A tyrosine sits in a loop at one side of this binding site, offering an aromatic ring and a hydroxyl to whatever docks there. Beside it run strands that mix small hydrophobic side chains with charged ones. The target is a META domain-containing protein from Paracoccus, possibly just one domain of it, and the binder is a 77-residue minibinder with three helices. All structures and binding outcomes here are computed, not measured.

Target sequence: MIRPAAIAATALLGLAACEPAATANATVEGNVPLESYYMVGIGQDAAPERNMAIRFTENQIIGSGPCNSFTATNAATLPAIQVSSFVPTAAPCNESALEQRFFNAMRQATSADYSGGVLLVKGPTYMQFEPGRPL

Starting binder: MDYFKGKSDEEVYKLHNQSIALASRFSREKGVTYKLSPHNDLIYQLYDEGTPEAYELFRKLANEDLIKILEFMKKYQ

Co-folded model of the target and the binder:
């Protein structure tokens, strides 16, 4: 007998199999692909719009939201994160609350973990991202 | 129902991450809002703590979240 838990997990994995994944050629630091990711969750909020994103380089995290962007310097080595500089733009933003939470969470991030095709950015607030460019 | 019975804690962690991504995509496709668990940060803190008691609660809360996501998707399909 196939248990309902196995059916639900199979259906979940089946839907996830259509997800973008990090490219095979991406440079990897500390098991984190150095490429673009779009947010799928922050704290208690799913992020259904694909308009909040980050990209890792060797020593920077470059992010964008619906209104503003930022460049952050990572003084640690991935997967550890220690933001030593955070330089945002300052465009006016009517939809500012979730973007502000995103930027604040990134300022305080302490590590990243790429697992199961999902990037988890850890800190006082947890964020989940998938590989791919923002809309 | 215990969707994670028989799965390792690491496997449950991966599935929990994927379920958040799934809820996000479904919410976008249907144009409806889904709010994640009020204890989603706690779920990750429990996994990172890694004691037997923390894992037990982690698995319970992750299972509750999956149930809610599946109910949400069934309601709006």
């Amino acid at each position: 007998m196939i248990r309902p838990a196995a059916i639900a997990a199979t259906a979940l994995l089946g839907l996830a199999a259509c997800e973008p994944a990090a490219t095979a050629n991406a440079t990897v630091e500390g098991n984190v692909p150095l490429e673009s990711y779009y947010m799928v969750g922050i704290g208690q909020d799913a992020a259904p719009e694909r308009n909040m994103a980050i990209r890792f380089t060797e020593n920077q995290i470059i992010g964008s939201g619906p209104c503003n962007s930022f460049t952050a310097t990572n003084a640690a080595t991935l997967p550890a994160i220690q933001v030593s500089s955070f330089v945002p733009t300052a465009a006016p933003c009517n939809e500012s609350a979730l973007e502000q939470r995103f930027f604040n969470a990134m300022r305080q991030a302490t590590s990243a973990d790429y697992s199961g095709g999902v990037l988890l950015v850890k800190g006082p607030t947890y964020m989940q991202f998938e590989p791919g460019r923002p809309l | 129902m215990d969707y994670f019975k028989g799965k390792s804690d690491e496997e449950v962690y991966k599935l929990h991450n994927q379920s958040i991504a799934l809820a996000s995509r479904f919410s976008r496709e249907k144009g409806v809002t889904y709010k994640l668990s009020p204890h989603n940060d706690l779920i990750y803190q429990l996994y990172d703590e890694g004691t037997p008691e923390a894992y037990e609660l982690f698995r319970k809360l992750a299972n509750e979240d999956l149930i809610k996501i599946l109910e949400f998707m069934k309601k709006y399909q």

That tyrosine is the target's Tyr126, and it faces the binder's second helix. The first helix lies across the target's strands, while the connecting loop runs beside target residues Gln44 to Ala46. Each candidate mutates the current lead, initially the starting binder, and is compared with it.

## Tyr44→Phe

Tyr44→Phe, in the second helix, gives a poorer predicted binder. Both rings rest against the target's Leu120, Tyr126 and Gln128, so the contacts do not explain the drop. The missing hydroxyl may suit this partly polar patch. Tyr44 stays.

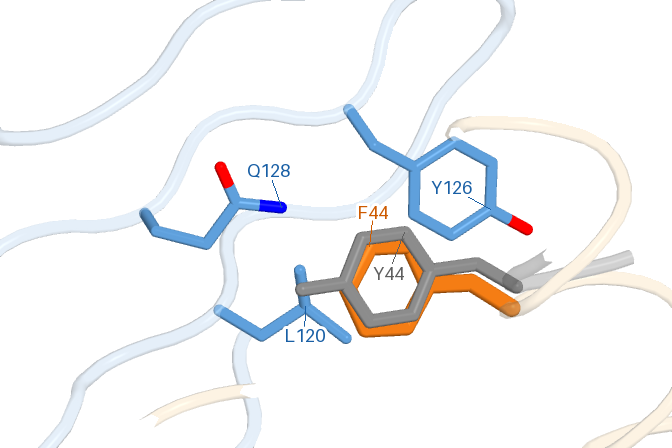
Tyr44→Phe beside target Leu120, Tyr126 and Gln128, with the old side chain gray, the new one orange and target residues blue. In every panel, a dashed line is a polar contact in that particular model; the discussion ignores those that don't recur across predictions.

## Tyr13→Ser + Arg25→Asn

Together, Tyr13→Ser + Arg25→Asn are expected to reduce affinity sharply. In the first helix, Tyr13 hydrogen-bonds to target Asp113 and touches Leu120, whereas serine makes no lasting contact. Arg25 forms salt bridges with target Glu19 and Glu130, and asparagine manages only a hydrogen bond to Glu130. Either loss could matter, and the pair is dropped.

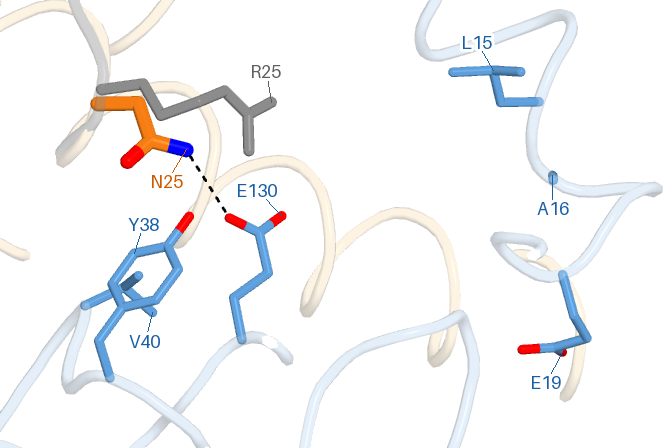
Arg25→Asn, with target residues including Glu19, Val40 and Glu130.

## Leu36→Glu

The loop mutation Leu36→Glu ranks lower. Leucine lies along target Gln44, Asp45 and Ala46, with a backbone-to-backbone hydrogen bond to Gln44. Glutamate only grazes Gln44, and the binder's neighboring Lys35 loses its salt bridge to Asp45. A negative charge so near that aspartate plausibly pushes the loops apart. The lead keeps its leucine.

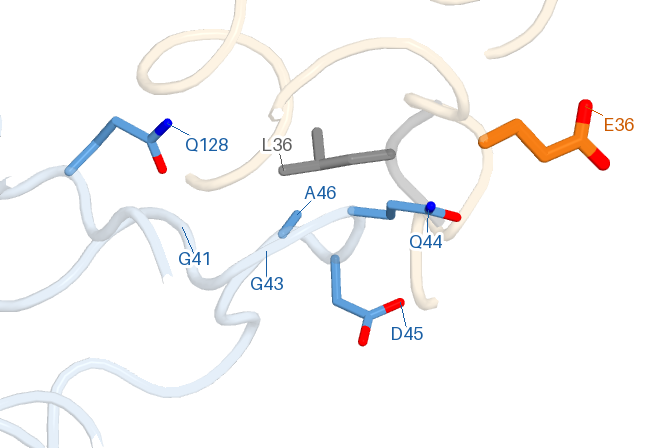
Leu36→Glu beside target Gln44, Asp45 and Ala46.

## Tyr13→His + Ser27→Pro

Tyr13→His + Ser27→Pro is predicted to destabilize the complex greatly. Histidine preserves the hydrogen bond to target Asp113 but gives up Leu120. Proline loses the contact that serine made with target Pro48 and, lacking a backbone NH, may also distort the first helix. The two effects cannot be separated, and neither mutation is kept.

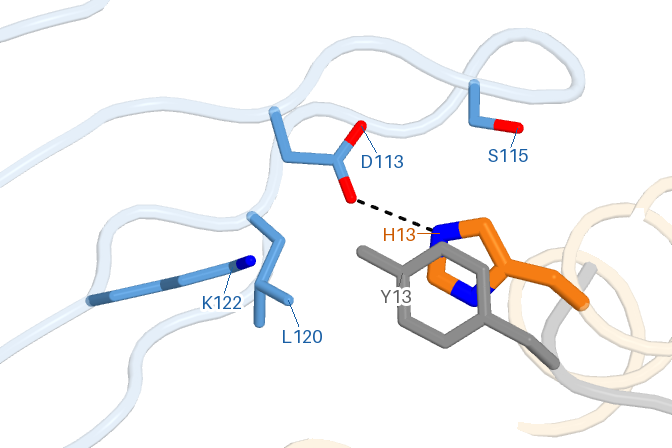
Tyr13→His near target Asp113, Ser115, Leu120 and Lys122.

## Ile20→Leu

With Ile20→Leu, the design becomes a much poorer predicted binder. Isoleucine reaches from the first helix to target Val40 and Gln128, while leucine touches only Gln128. Binder Ser24 also loses its hydrogen bond to the backbone of target Ala47. These side chains are isomers, so the position probably cares about shape, especially isoleucine's branch close to the backbone. Ile20 remains.

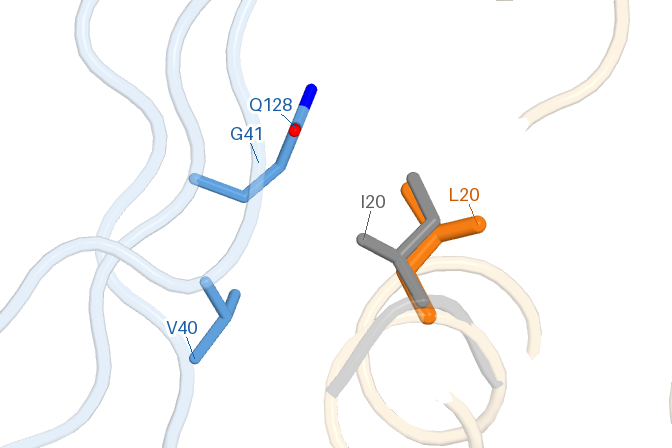
Ile20→Leu with target Val40, Gly41 and Gln128.

## Asn17→Leu

Asn17→Leu is expected to enhance affinity. Asparagine, in the first helix, touches only target Val118, but leucine spreads across Ser115, Val118 and Leu120. The binder's Tyr13 and Lys14 also pick up Ser115, although some contacts elsewhere fade, including that of Ile20 with target Val40. A nonpolar side chain likely covers this largely hydrophobic strand surface better than an amide can. This candidate becomes the current lead.

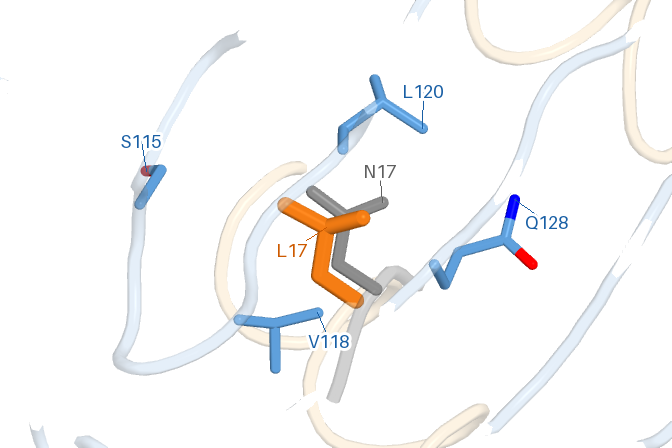
Asn17→Leu with target Ser115, Val118, Leu120 and Gln128.

## Asn40→Ser + Asp41→Leu

The second-helix pair Asn40→Ser + Asp41→Leu ranks far lower. Asn40 hydrogen-bonds to the backbone of target Gly43, which the shorter serine hardly reaches. Leucine leans on target Tyr126 as aspartate did. Farther away, binder Tyr13 loses target Ser115 and Leu120, hinting that the binder sits differently. Which mutation is responsible is unclear, and both are discarded.

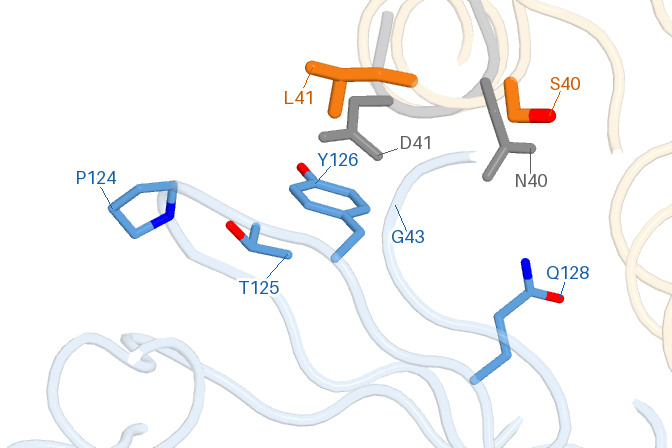
Asn40→Ser + Asp41→Leu near target Gly43, Pro124, Thr125 and Tyr126.

## Asp48→Gly

A large loss of affinity is predicted for Asp48→Gly. Aspartate forms a salt bridge from the second helix to target Lys122, and glycine offers nothing in its place. Binder Tyr13 and Leu17 also slip off target Leu120. The charge pair probably anchors this end of the interface, though glycine's flexibility could weaken the helix too. Asp48 is retained.

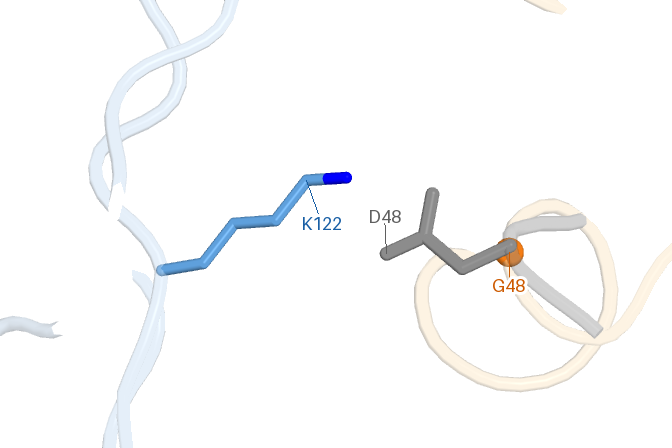
Asp48→Gly opposite target Lys122.

## Tyr13→Trp

On its own, Tyr13→Trp makes a far poorer predicted binder. Tryptophan still meets target Leu120 but loses Ser115 and the hydrogen bond to Asp113. New contacts elsewhere, such as binder Leu17 with target Gln128, do not compensate. Of the residues tried here, only tyrosine both bonds to Asp113 and covers Leu120, which may be why it suits the position. The lead is unchanged.

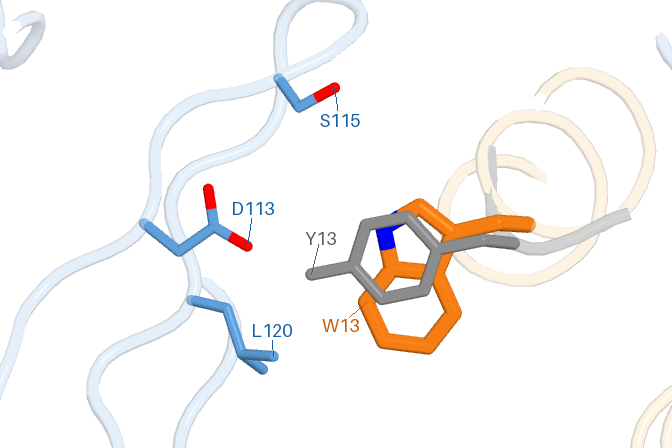
Tyr13→Trp with target Asp113, Ser115 and Leu120.

## Gln18→Phe + Ile20→Gln

Gln18→Phe + Ile20→Gln is expected to reduce affinity substantially. Gln18 hydrogen-bonds to the backbone of target Gly116. A phenyl ring cannot do that, and it settles instead against target Leu12, Leu15 and Pro20. At position 20, glutamine all but loses isoleucine's contact with target Gln128. That fits the earlier sensitivity of Ile20, but either mutation could be costly, and neither goes forward.

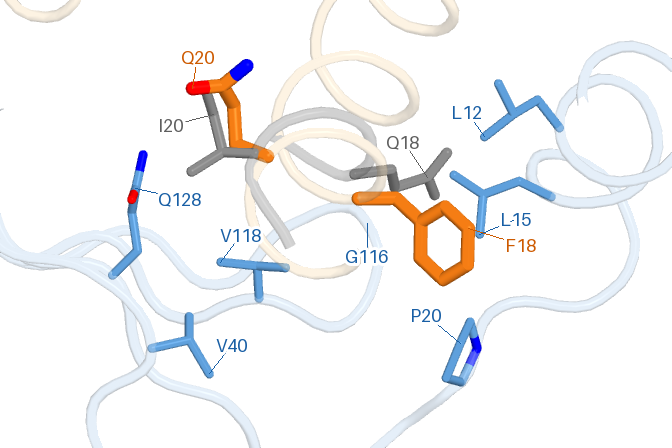
Gln18→Phe + Ile20→Gln among target residues including Leu12, Leu15, Gly116 and Gln128.

## Ala21→Phe + Leu22→Glu

The complex is predicted to be much less stable with Ala21→Phe + Leu22→Glu. Phenylalanine touches target Glu130 as alanine did, and glutamate makes more contact with target Leu12 than leucine had. Around them, binder Arg25 loses its salt bridge to Glu130, and Gln18 and Ser24 lose hydrogen bonds to the target's backbone. The ring may crowd the first helix away, or the new acid may sit badly by a hydrophobic residue. The pair is set aside.

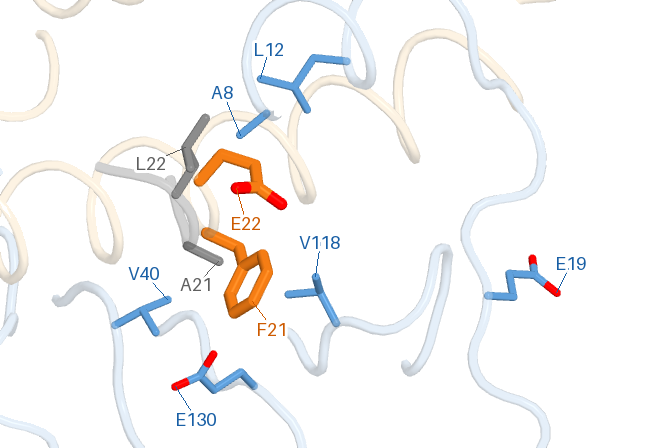
Ala21→Phe + Leu22→Glu near target Leu12, Glu19, Val118 and Glu130.

## Leu36→Gly + Asp41→Glu

Leu36→Gly + Asp41→Glu ranks about level with the current lead. Glycine gives up leucine's packing, yet keeps the backbone hydrogen bond to target Gln44 and adds one from its own backbone to Asp45. Glutamate takes over the contact with target Tyr126. Set beside Leu36→Glu, this suggests that backbone pairing matters more in the loop than side-chain bulk. With no clear gain, the lead stands.

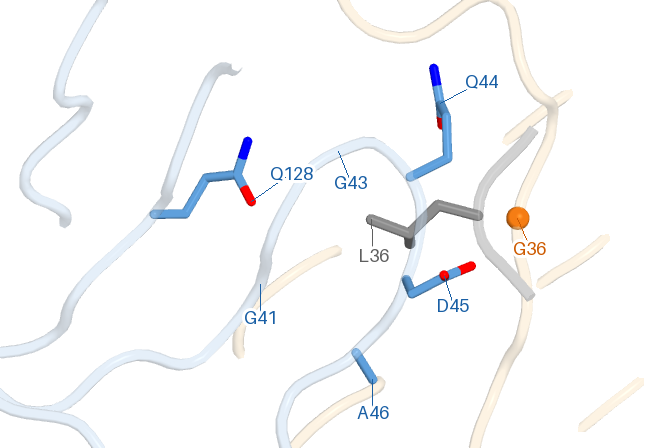
Leu36→Gly beside target Gln44, Asp45 and Ala46.

## Ala21→Val

Ala21→Val yields a better predicted binder. Valine keeps alanine's contact with target Glu130 and also reaches Val118, which binder Leu17 already covers from one helical turn away. Binder Ser24 loses its hydrogen bond to the backbone of target Ala47, while Lys35 regains contact with Gln44. A modest increase in size seems to fill space that alanine leaves open, without a phenyl ring's bulk. Val21 joins Leu17 in the current lead.

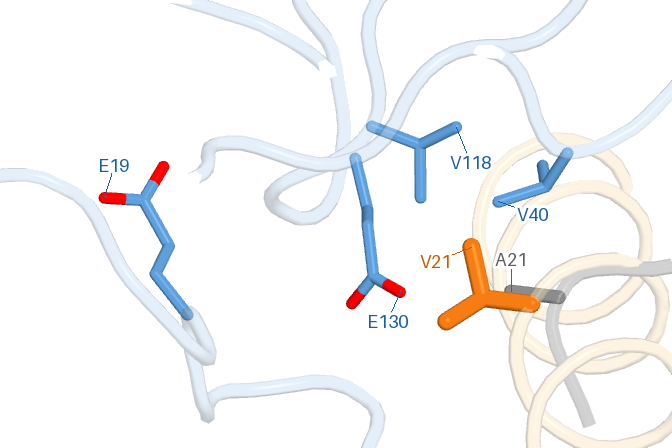
Ala21→Val with target Glu19, Val40, Val118 and Glu130.

## Asp65→Ser + Tyr76→Asn

In the third helix, Asp65→Ser + Tyr76→Asn is predicted to stabilize the complex. Neither position has a lasting contact with the target before or after, and binder Asn40 even loses its hydrogen bond to target Gly43. The contacts therefore do not account for the gain, which might arise within the binder's own fold. Both mutations are carried forward, with the credit undivided.

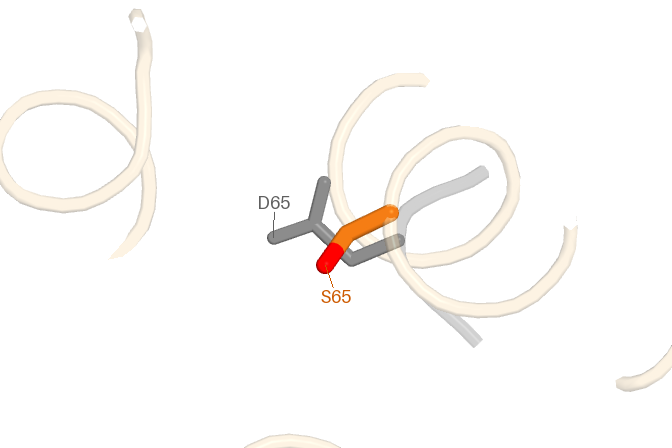
Asp65→Ser, with no target residue close enough to be drawn.

## Lys14→Glu + Lys74→Arg

Predicted affinity hardly moves with Lys14→Glu + Lys74→Arg. Glutamate keeps lysine's contacts with target Ser115 and Gly116 and adds a hydrogen bond to Ser115. Position 74, in the third helix, stays off the interface. With uncharged partners, position 14 appears to tolerate either charge, and an extra hydrogen bond is no guarantee of progress. The lead keeps both lysines.

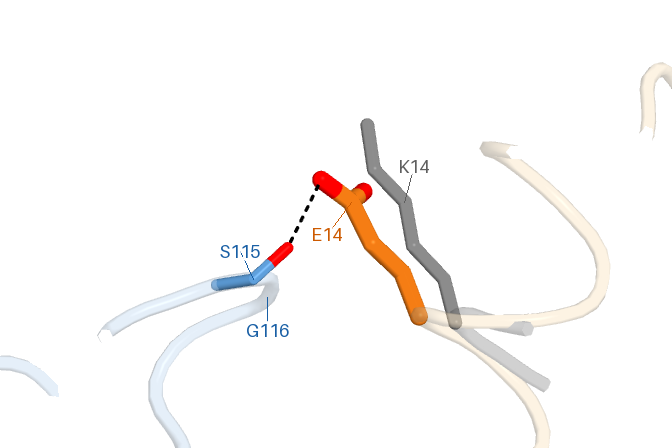
Lys14→Glu beside target Ser115 and Gly116.

## Asp41→Lys

Asp41→Lys leaves the ranking essentially unchanged. Lysine still lies against target Tyr126 and gains a hydrogen bond to the backbone of Pro124. Meanwhile, binder Gln45 loses Tyr126, and Tyr13 and Leu17 lose target Leu120, so gains and losses may cancel. Aspartate, glutamate and lysine all appear in similarly ranked designs, suggesting that the sign of the charge matters little here. Asp41 stays.

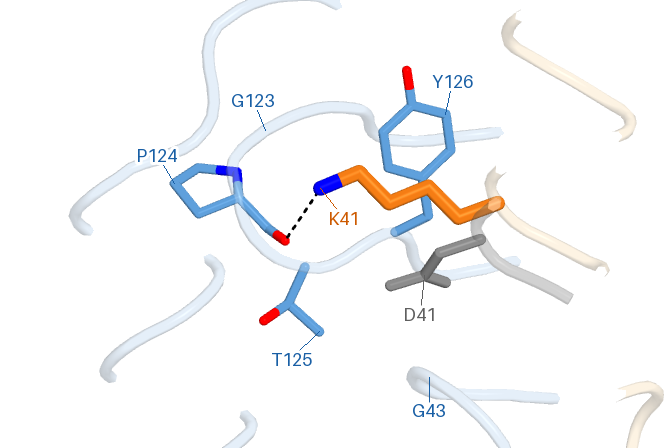
Asp41→Lys near target Pro124, Thr125 and Tyr126.

## Gln18→Trp + Asp48→Phe

Gln18→Trp + Asp48→Phe ranks far below the current lead. The prediction finds no reliable placement for the binder, so the new contacts cannot be described. Neither aromatic is a natural substitute: Gln18 bonded to the backbone of target Gly116, and Asp48 paired with the charge of Lys122. Earlier candidates that changed these positions also fared poorly, but the share of each mutation is unknown. Both are dropped.

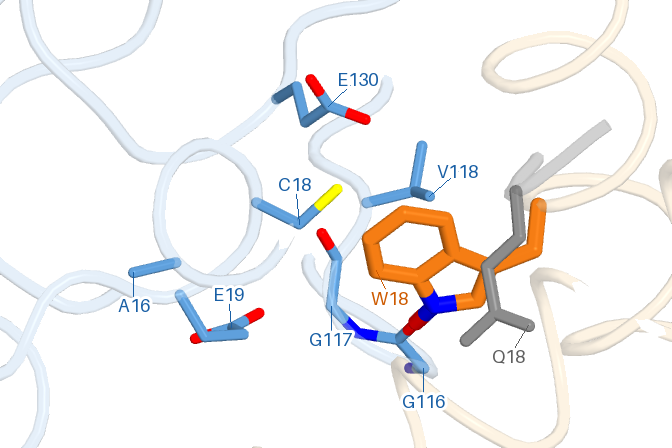
Gln18→Trp with target residues including Gly116, Gly117 and Val118.

## The final design

The best design overall carries Asn17→Leu + Ala21→Val + Asp65→Ser + Tyr76→Asn. It is a far better predicted binder than the start, and its interface is modelled with confidence.

Final binder: MDYFKGKSDEEVYKLHLQSIVLASRFSREKGVTYKLSPHNDLIYQLYDEGTPEAYELFRKLANESLIKILEFMKKNQ

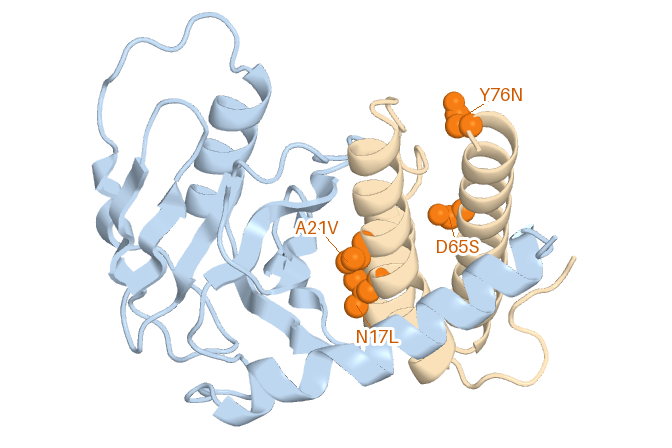
The final complex, with the target pale blue, the binder pale orange and side chains that differ from the start as orange spheres.

## What the target wants

The predictions favor compact hydrophobic side chains where the first helix crosses the target's strands. Binder Leu17 covers target Ser115, Val118 and Leu120, Val21 meets Val118 and Glu130, and position 20, against Gln128, prefers isoleucine even to leucine. Tyrosine is favored at binder positions 13 and 44, where a ring can lie on target Leu120 while its hydroxyl is available to a polar neighbor. In the final model, Tyr13 bonds to target Asp113 and Tyr44 to Gln128.

Around that core, the predictions favor an acid at binder position 48, facing target Lys122. Arg25, paired with target Glu130, and Gln18, bonded to the Gly116 backbone, also look worth keeping, though they were only mutated in combinations. The binder's loop does best when its backbone at position 36 stays paired with target Gln44. Positions 14 and 41 appear to accept either charge.

The predictions argue against an acid at binder position 36, glycine at 48 and tryptophan at 13. Less certainly, since these came in pairs, they also discourage large aromatics at positions 18, 21 and 48, and proline within the first helix.